# Mutating a nanobody against a Halomonas XRE family transcriptional regulator

Target sequence: MSTARSYANAEMTDPPRSCPDELDVRELEKRTRLMRIIIRLIAVSELGSREIARRAGLPVQKVSDLLAGRLEHLNVDELYVLRRTLETEAPLH

Starting nanobody (VHH): EVQLVESGGGLVQAGGSLRLSCVASGIGANLKAMAWYRQPPGNERDWVATIVGKLIVYADSVKGRFTVSRDNAKNTLYLQMNSLEPEDTATYYCWDILRDIWGQGTLVTVSS

Predicted complex (target, then binder):
Amino acid sequence: MSTARSYANAEMTDPPRSCPDELDVRELEKRTRLMRIIIRLIAVSELGSREIARRAGLPVQKVSDLLAGRLEHLNVDELYVLRRTLETEAPLH
Amino acid sequence: EVQLVESGGGLVQAGGSLRLSCVASGIGANLKAMAWYRQPPGNERDWVATIVGKLIVYADSVKGRFTVSRDNAKNTLYLQMNSLEPEDTATYYCWDILRDIWGQGTLVTVSS
């Protein structure tokens, strides 16, 4: 059995131990790849920011943050929701 | 292989206008997903506007004053800047979002 690790220990009573710098880099890379997929889907859609947000169930600010490249304001789950929304709902030619 | 070159920057009085150009060149160059950023002297790059397909979004600080457009026949992205203020002073960059390619920037100085 490999070493077990806890990723959820907050410092309010104990020091945080969950997110080394290398994990932050991998997370940013994943978010960047998802952003580019979503951007390609937006580029071929006829949807505006409000309609994308409505279909995804997200605030319109999240779509604006994506388009501004502010990926610290979107988590991976939100990015997956945007991707799935655009893949299933956007009209294709 | 794709290159972006900004131009059109210069010195302008407050209240004035400038139009910036970003010419994309190289095999496969296109303007489907582009952004404008600016870097004020001594500060980090700030987002200005994004154009993806038909969707255009602007930072709140430039809405109503700046307009993004593109001419696909010339592979050129434009930023029309009106009602310029001293706080618009910055080096302006275009960014190809999908290729992660930046231009070298063009300096805009707005004087009082």

The site is mostly helical, with a hydrophobic patch (target I39, I42, A43, L67 and A68) bordered by charged target residues R36, R40 and E46. Initially, binder CDR2 covers the patch, CDR3 meets the arginines, and framework Y37 and W47 contact target A68.

Numbering is sequential along each chain, and residues belong to the binder unless marked as the target's. Each mutant is built on and compared with the template, the best design so far. All structures and outcomes are computed predictions, untested by experiment.

## T to S at position 50, D to Y at position 100

T50 in CDR2 touches target L67 and hydrogen-bonds to its backbone; D100 in CDR3 forms a salt bridge with target R36. The mutant is predicted to bind more tightly and becomes the template.

S50 keeps both interactions, while Y100 rests against target R36. The pose shifts, K54 gains a salt bridge to target E46, and a backbone hydrogen bond to target R36 passes from I97 to L98. The new charge pair may offset the lost one.

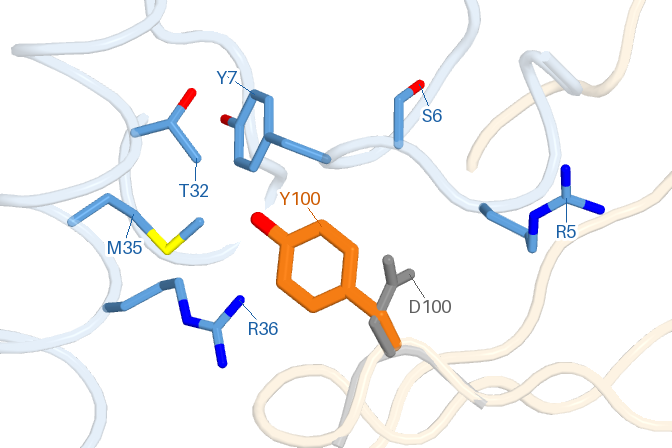
D to Y at position 100 near target Y7, M35 and R36, with the old binder overlaid on the new pose (old side chain gray, new orange, target blue). Throughout, dashed lines are the polar contacts of just the one model drawn; a bond that most other predictions lack is treated as absent in the text.

## S to R at position 50, G to F at position 53

S50 bonds to the backbone of target L67, and G53 grazes target I42 and A43. The predicted loss is large. No reliable pose emerges, possibly because two small interface residues become bulky.

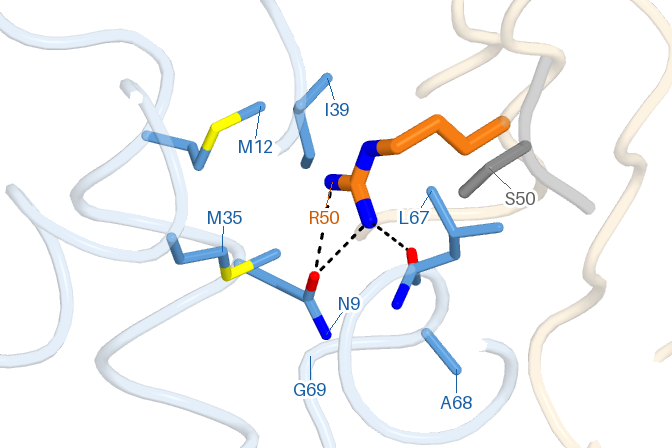
S to R at position 50, near target I39, L67 and A68.

## S to F at position 50, L to W at position 98

S50 sits against target L67, while L98 in CDR3 lies along target R36, I39 and R40. This mutant is expected to be a much weaker binder. Its placement is uncertain, but phenylalanine cannot supply serine's side-chain hydrogen bond.

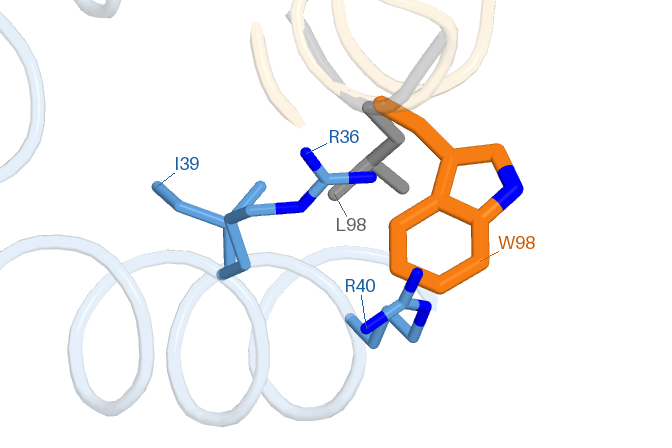
L to W at position 98, overlaid on the earlier pose beside target R36, I39 and R40.

## S to D at position 50, L to F at position 98

Again, S50 contacts target L67, and L98 contacts target R36, I39 and R40. The predicted effect is strongly negative, with no dependable pose. Burying aspartate's charge beside a hydrophobic patch may be costly.

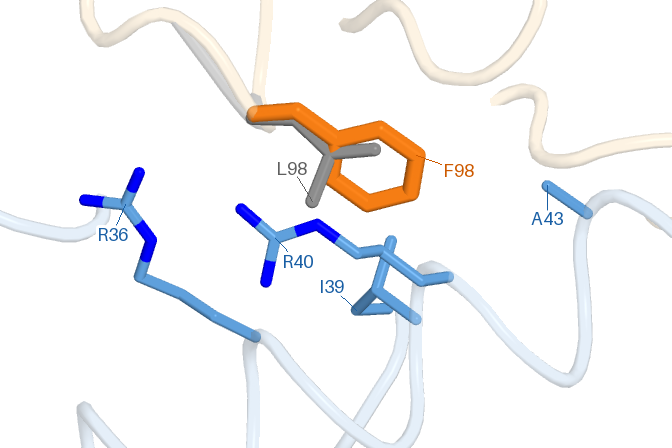
L to F at position 98, overlaid on the earlier pose near target R36, I39, R40 and A43.

## S to R at position 50, I to V at position 97

S50 hydrogen-bonds to target L67, whereas I97 only brushes target I39. The mutant is predicted to bind far more weakly and cannot be placed reliably. Arginine, the more drastic change, is the likelier cause.

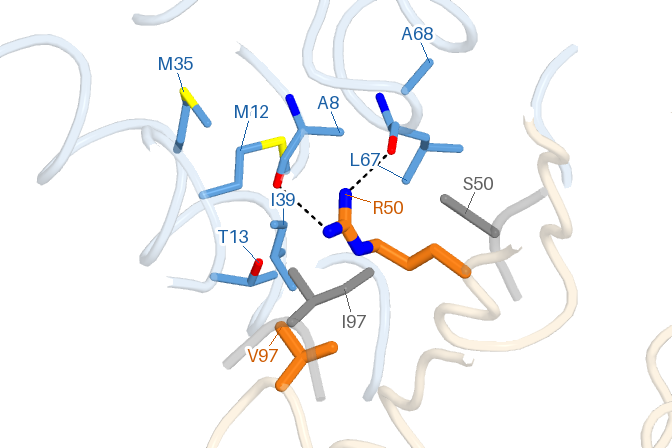
S to R at position 50 and I to V at position 97, near target I39, L67 and A68.

## R to K at position 99, Y to E at position 100

R99 has no lasting target contact, and Y100 leans on target R36. A predicted gain makes this mutant the template.

K99 also stays free, while E100 forms a salt bridge with target R36, which loses its hydrogen bond to the L98 backbone. Restored charge pairing is a plausible reason, though neither mutation is tested alone.

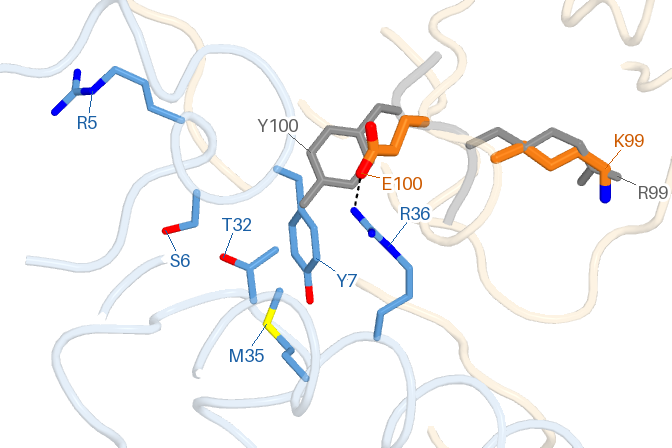
Y to E at position 100 and R to K at position 99, with target Y7, M35 and R36.

## G to H at position 53, I to V at position 97

G53 lightly contacts target I42 and A43, and I97 now rests on target Y7. Much weaker binding is predicted, without a trustworthy pose. Histidine may not fit where glycine does, although valine could also contribute.

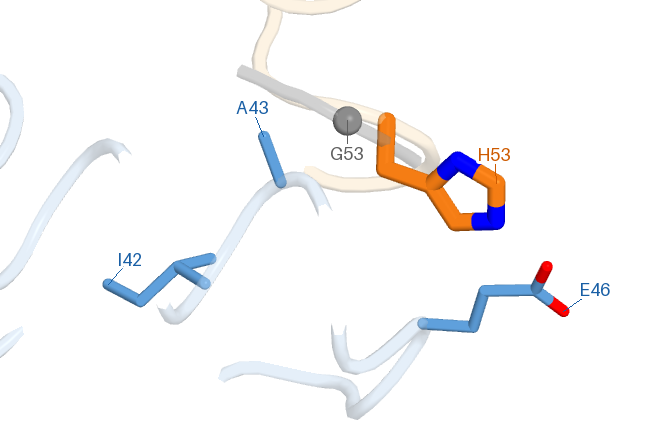
G to H at position 53, beside target I42, A43 and E46.

## K to F at position 32, W to R at position 95

K32 in CDR1 skims target A43; W95 in CDR3 lies against target Y7 and A8. The result is a large predicted loss.

In a shifted pose, F32 reaches target A43 and V44, but R95 finds no steady partner. Losing tryptophan's broad surface probably outweighs the added hydrophobic contact.

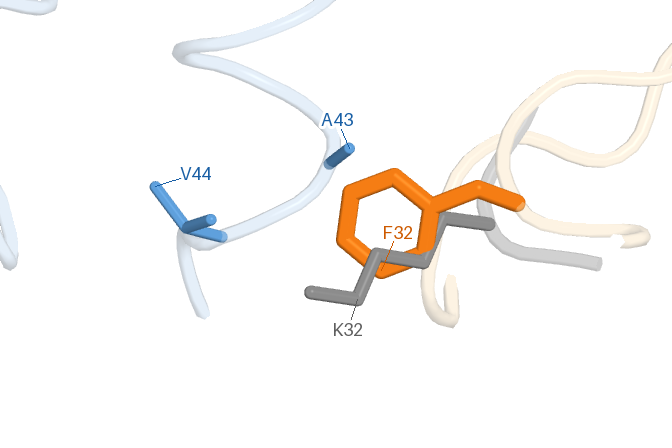
K to F at position 32, beside target A43 and V44.

## S to A at position 50, L to M at position 98

S50 bonds to the backbone of target L67, and L98 spans target R36, I39 and R40. A far weaker binder is expected.

A50 hardly reaches target L67, M98 loses target R36, and L55 picks up target S49. Since alanine is small, the missing hydroxyl is a likelier problem than crowding at position 50.

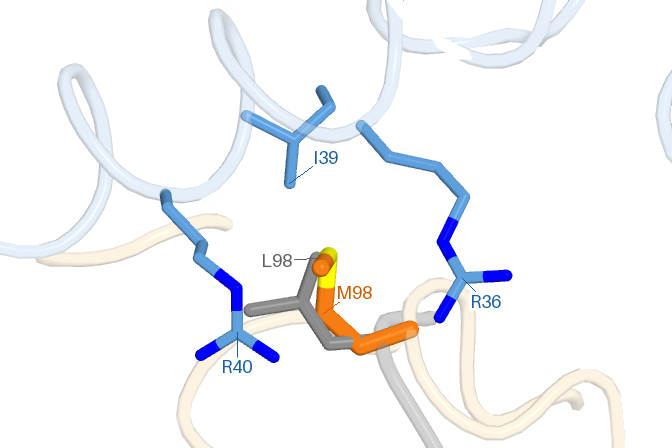
L to M at position 98, with target R36, I39 and R40.

## L to V at position 55, I to Y at position 97

L55 in CDR2 touches target I42, G48 and L67; I97 touches target Y7. The predicted effect is positive, and both mutations enter the template.

V55 contacts target I42, G48 and S49. Y97 lies against target I39 and L67 and hydrogen-bonds to the latter's backbone. Meanwhile, S50 gives up its bond, and V52 and L98 leave target I39. Tyrosine appears to take over both jobs, its ring covering hydrophobic surface and its hydroxyl satisfying the backbone.

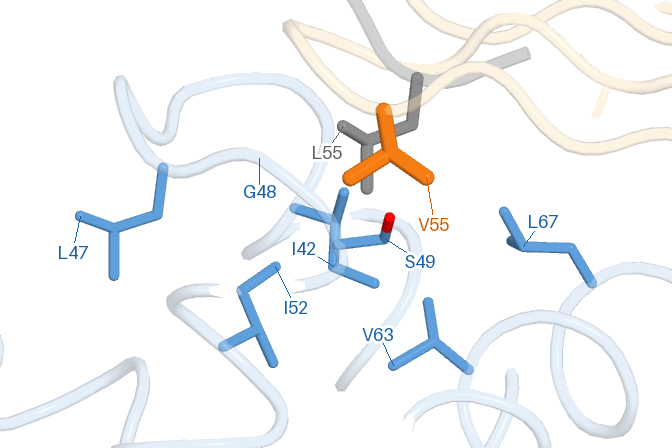
L to V at position 55, among target I42, G48, S49 and L67.

## V to L at position 55, E to D at position 100

V55 meets target I42, G48 and S49, and E100 pairs with target R36. The mutant is predicted to bind more weakly.

Both new residues keep those partners, but the pose shifts. V52 loses target L67, while Y37, W47 and L98 gain contacts with target A68, L67 and I39, respectively. The contacts do not readily explain the loss.

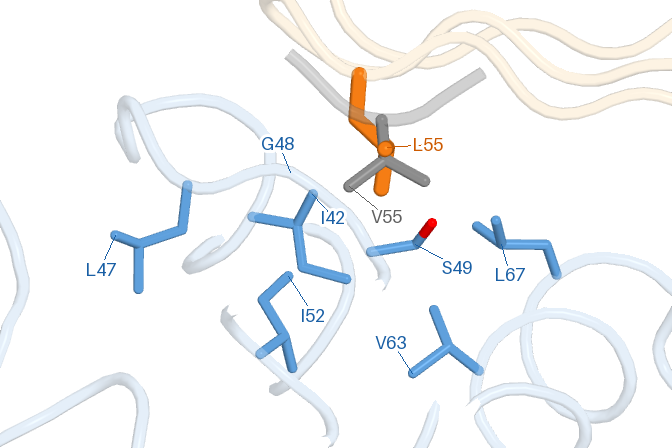
V to L at position 55, among target I42, G48, S49 and L67.

## V to L at position 57, L to Y at position 98

V57 in CDR2 rests on target S64 and L67, and L98 on target R40. Predicted binding is essentially unchanged, so the template stays.

L57 contacts target S49, V63 and S64. Y98 touches target R40 and A43, adding a backbone hydrogen bond to the arginine. Both positions seem to have room for larger side chains.

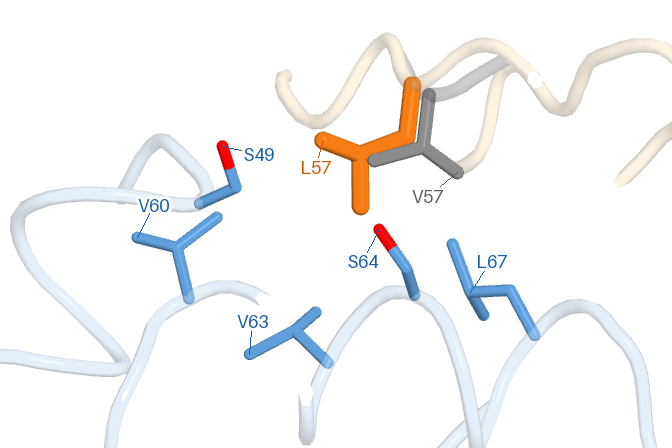
V to L at position 57, near target S49, V63, S64 and L67.

## S to Y at position 50, L to E at position 98

S50 now simply touches target L67, and L98 touches target R40. The predicted effect is sharply negative, and the pose is unresolved. Even without its hydrogen bond, position 50 may lack room for a ring.

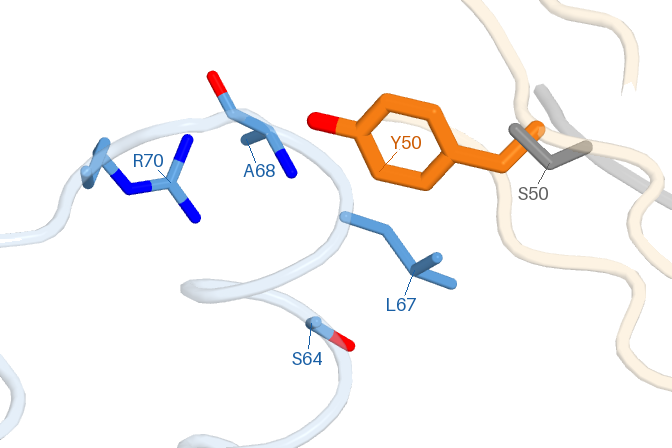
S to Y at position 50, near target S64, L67, A68 and R70.

## K to P at position 32, Y to T at position 97

K32 grazes target A43; Y97 covers target I39 and L67 and bonds to the latter's backbone. The mutant is expected to be a much weaker binder.

P32 remains peripheral, and T97 touches target Y7 and I39 but misses target L67. S50 regains its hydrogen bond, V52 returns to target I39 and V55 reaches target L67, apparently without making up for tyrosine. Proline may also strain CDR1.

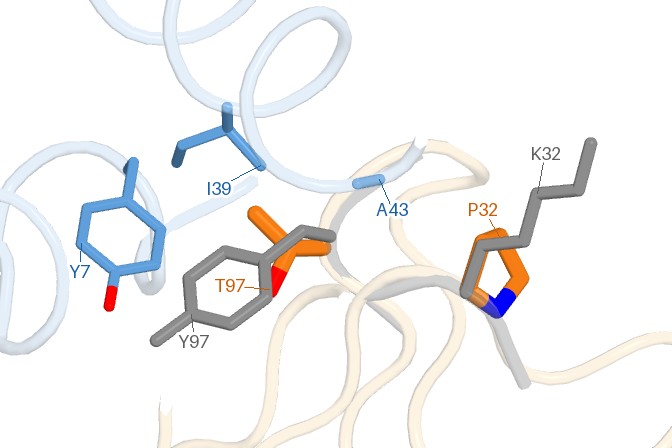
Y to T at position 97 and K to P at position 32 near target Y7, I39 and A43, with the old binder overlaid on the new pose.

## Y to V at position 97, L to T at position 98

Y97 bridges target I39 and L67, while L98 lies against target R40. A large loss is predicted.

V97 retains only target I39, and T98 makes just glancing contacts. S50, V52 and V55 respond as in the previous mutant, pointing to the missing tyrosine as a shared cause.

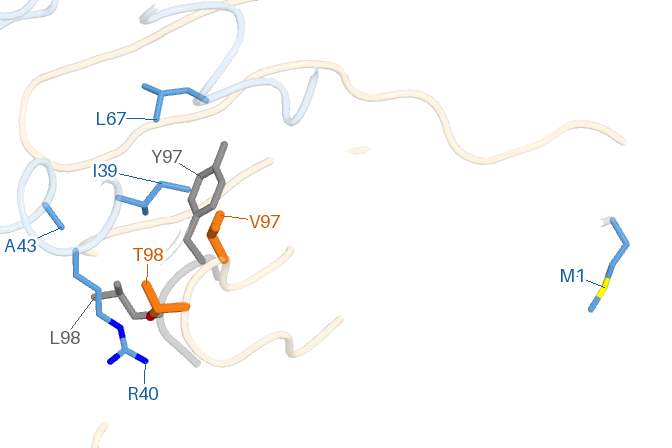
Y to V at position 97 and L to T at position 98, with target I39, R40 and L67.

## S to K at position 50, E to D at position 100

S50 touches target L67, and E100 pairs with target R36. The mutant is predicted to bind far more weakly.

The pose shifts, and K50 bonds to the backbone of target L67, against which Y97 no longer packs. D100 makes no salt bridge. Although V52 and V55 add contacts, lysine may displace tyrosine, and the shorter acid may fall out of reach.

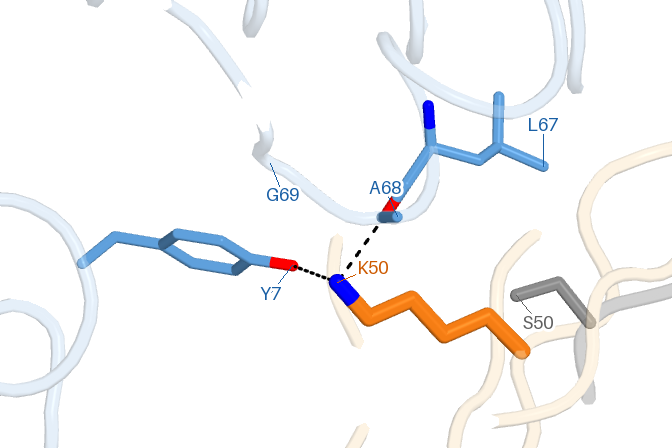
S to K at position 50, near target Y7, L67 and A68.

## V to H at position 57, L to D at position 98

V57 contacts target S64 and L67; L98 contacts target R40. The predicted effect is about neutral, and the template is kept.

H57 hydrogen-bonds to target S49 and also touches target V63 and S64, while D98 forms a salt bridge with target R40. These polar bonds may only repay the cost of shedding water and losing hydrophobic contact.

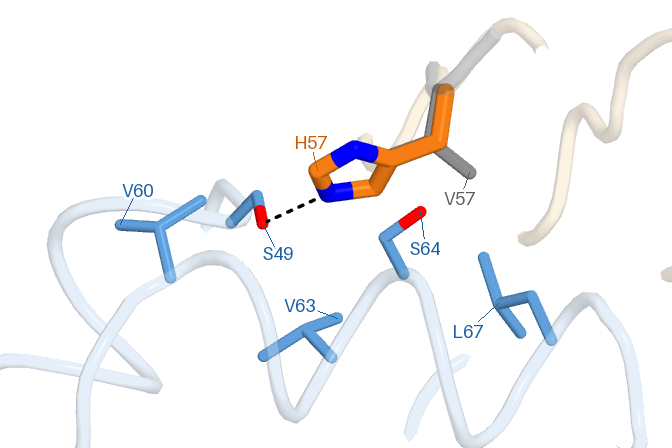
V to H at position 57, near target S49, V63 and S64.

## S to R at position 50, Y to E at position 97

S50 and Y97 both touch target L67, and Y97 also covers target I39. The predicted loss is severe.

In a shifted pose, R50 bonds to the backbone of target L67, and E97 keeps only target I39. V52 regains target I39, and V55 trades target I42 for target L67. Two charged side chains probably suit this hydrophobic patch poorly.

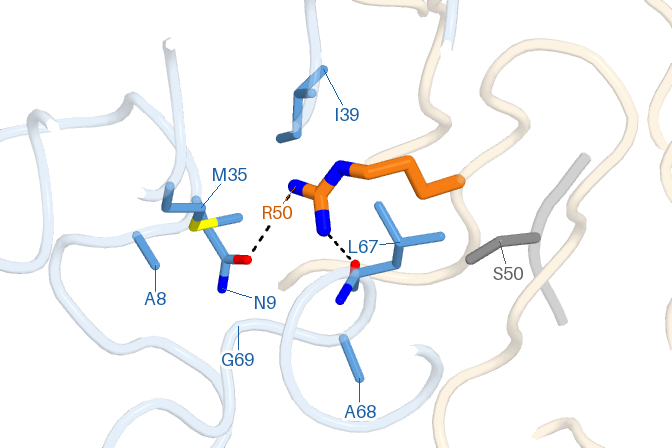
S to R at position 50, beside target I39, L67 and A68.

## G to L at position 53, K to G at position 54

G53 brushes target I42 and A43, and K54 forms a salt bridge with target E46. A much weaker binder is expected, and no credible pose is found. The mutant removes a pairing charge and may also crowd the target helix.

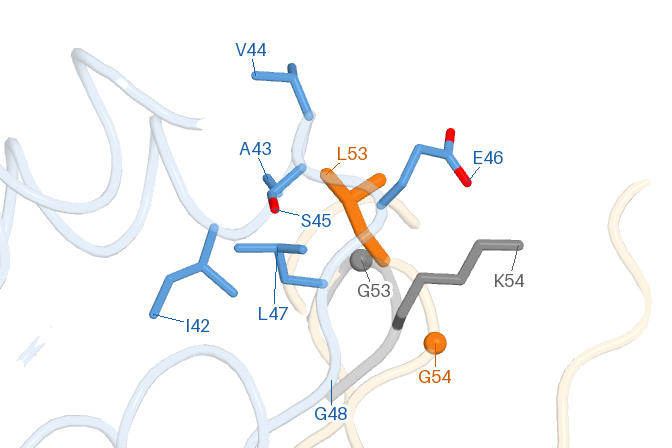
G to L at position 53 and K to G at position 54, overlaid on the earlier pose near target I42, A43 and E46.

## The final design

The best design is the template that introduces V55 and Y97 while retaining S50, K99 and E100. It is predicted to bind much more tightly than the starting nanobody, with a confidently modelled interface.

Final sequence: EVQLVESGGGLVQAGGSLRLSCVASGIGANLKAMAWYRQPPGNERDWVASIVGKVIVYADSVKGRFTVSRDNAKNTLYLQMNSLEPEDTATYYCWDYLKEIWGQGTLVTVSS

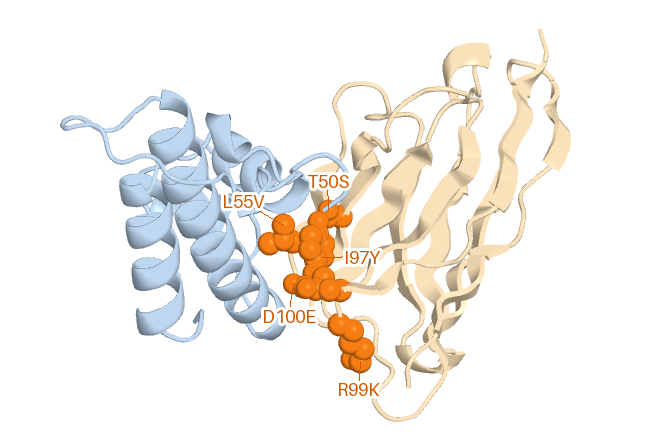
The final complex, with the target pale blue, the binder pale orange and side chains that differ from the start as orange spheres.

## What this target wants from a binder

The predictions favor hydrophobic cover at the center: W47 on target A68, valines at 52, 55 and 57 around target I42 and L67, and Y97 across target I39 and L67 with a hydrogen bond to the target backbone. At the rim, they favor complementary charges, with K54 facing target E46 and E100 facing target R36. Positions 57 and 98 accept some larger or polar residues without predicted benefit.

They also favor a small hydroxyl side chain at 50 and glycine at 53. Changes to avoid include bulk or charge at 50, bulk at 53, shortening E100 to aspartate, and replacing W95 or Y97. Because every mutant carries two mutations, these single-position preferences remain inferences.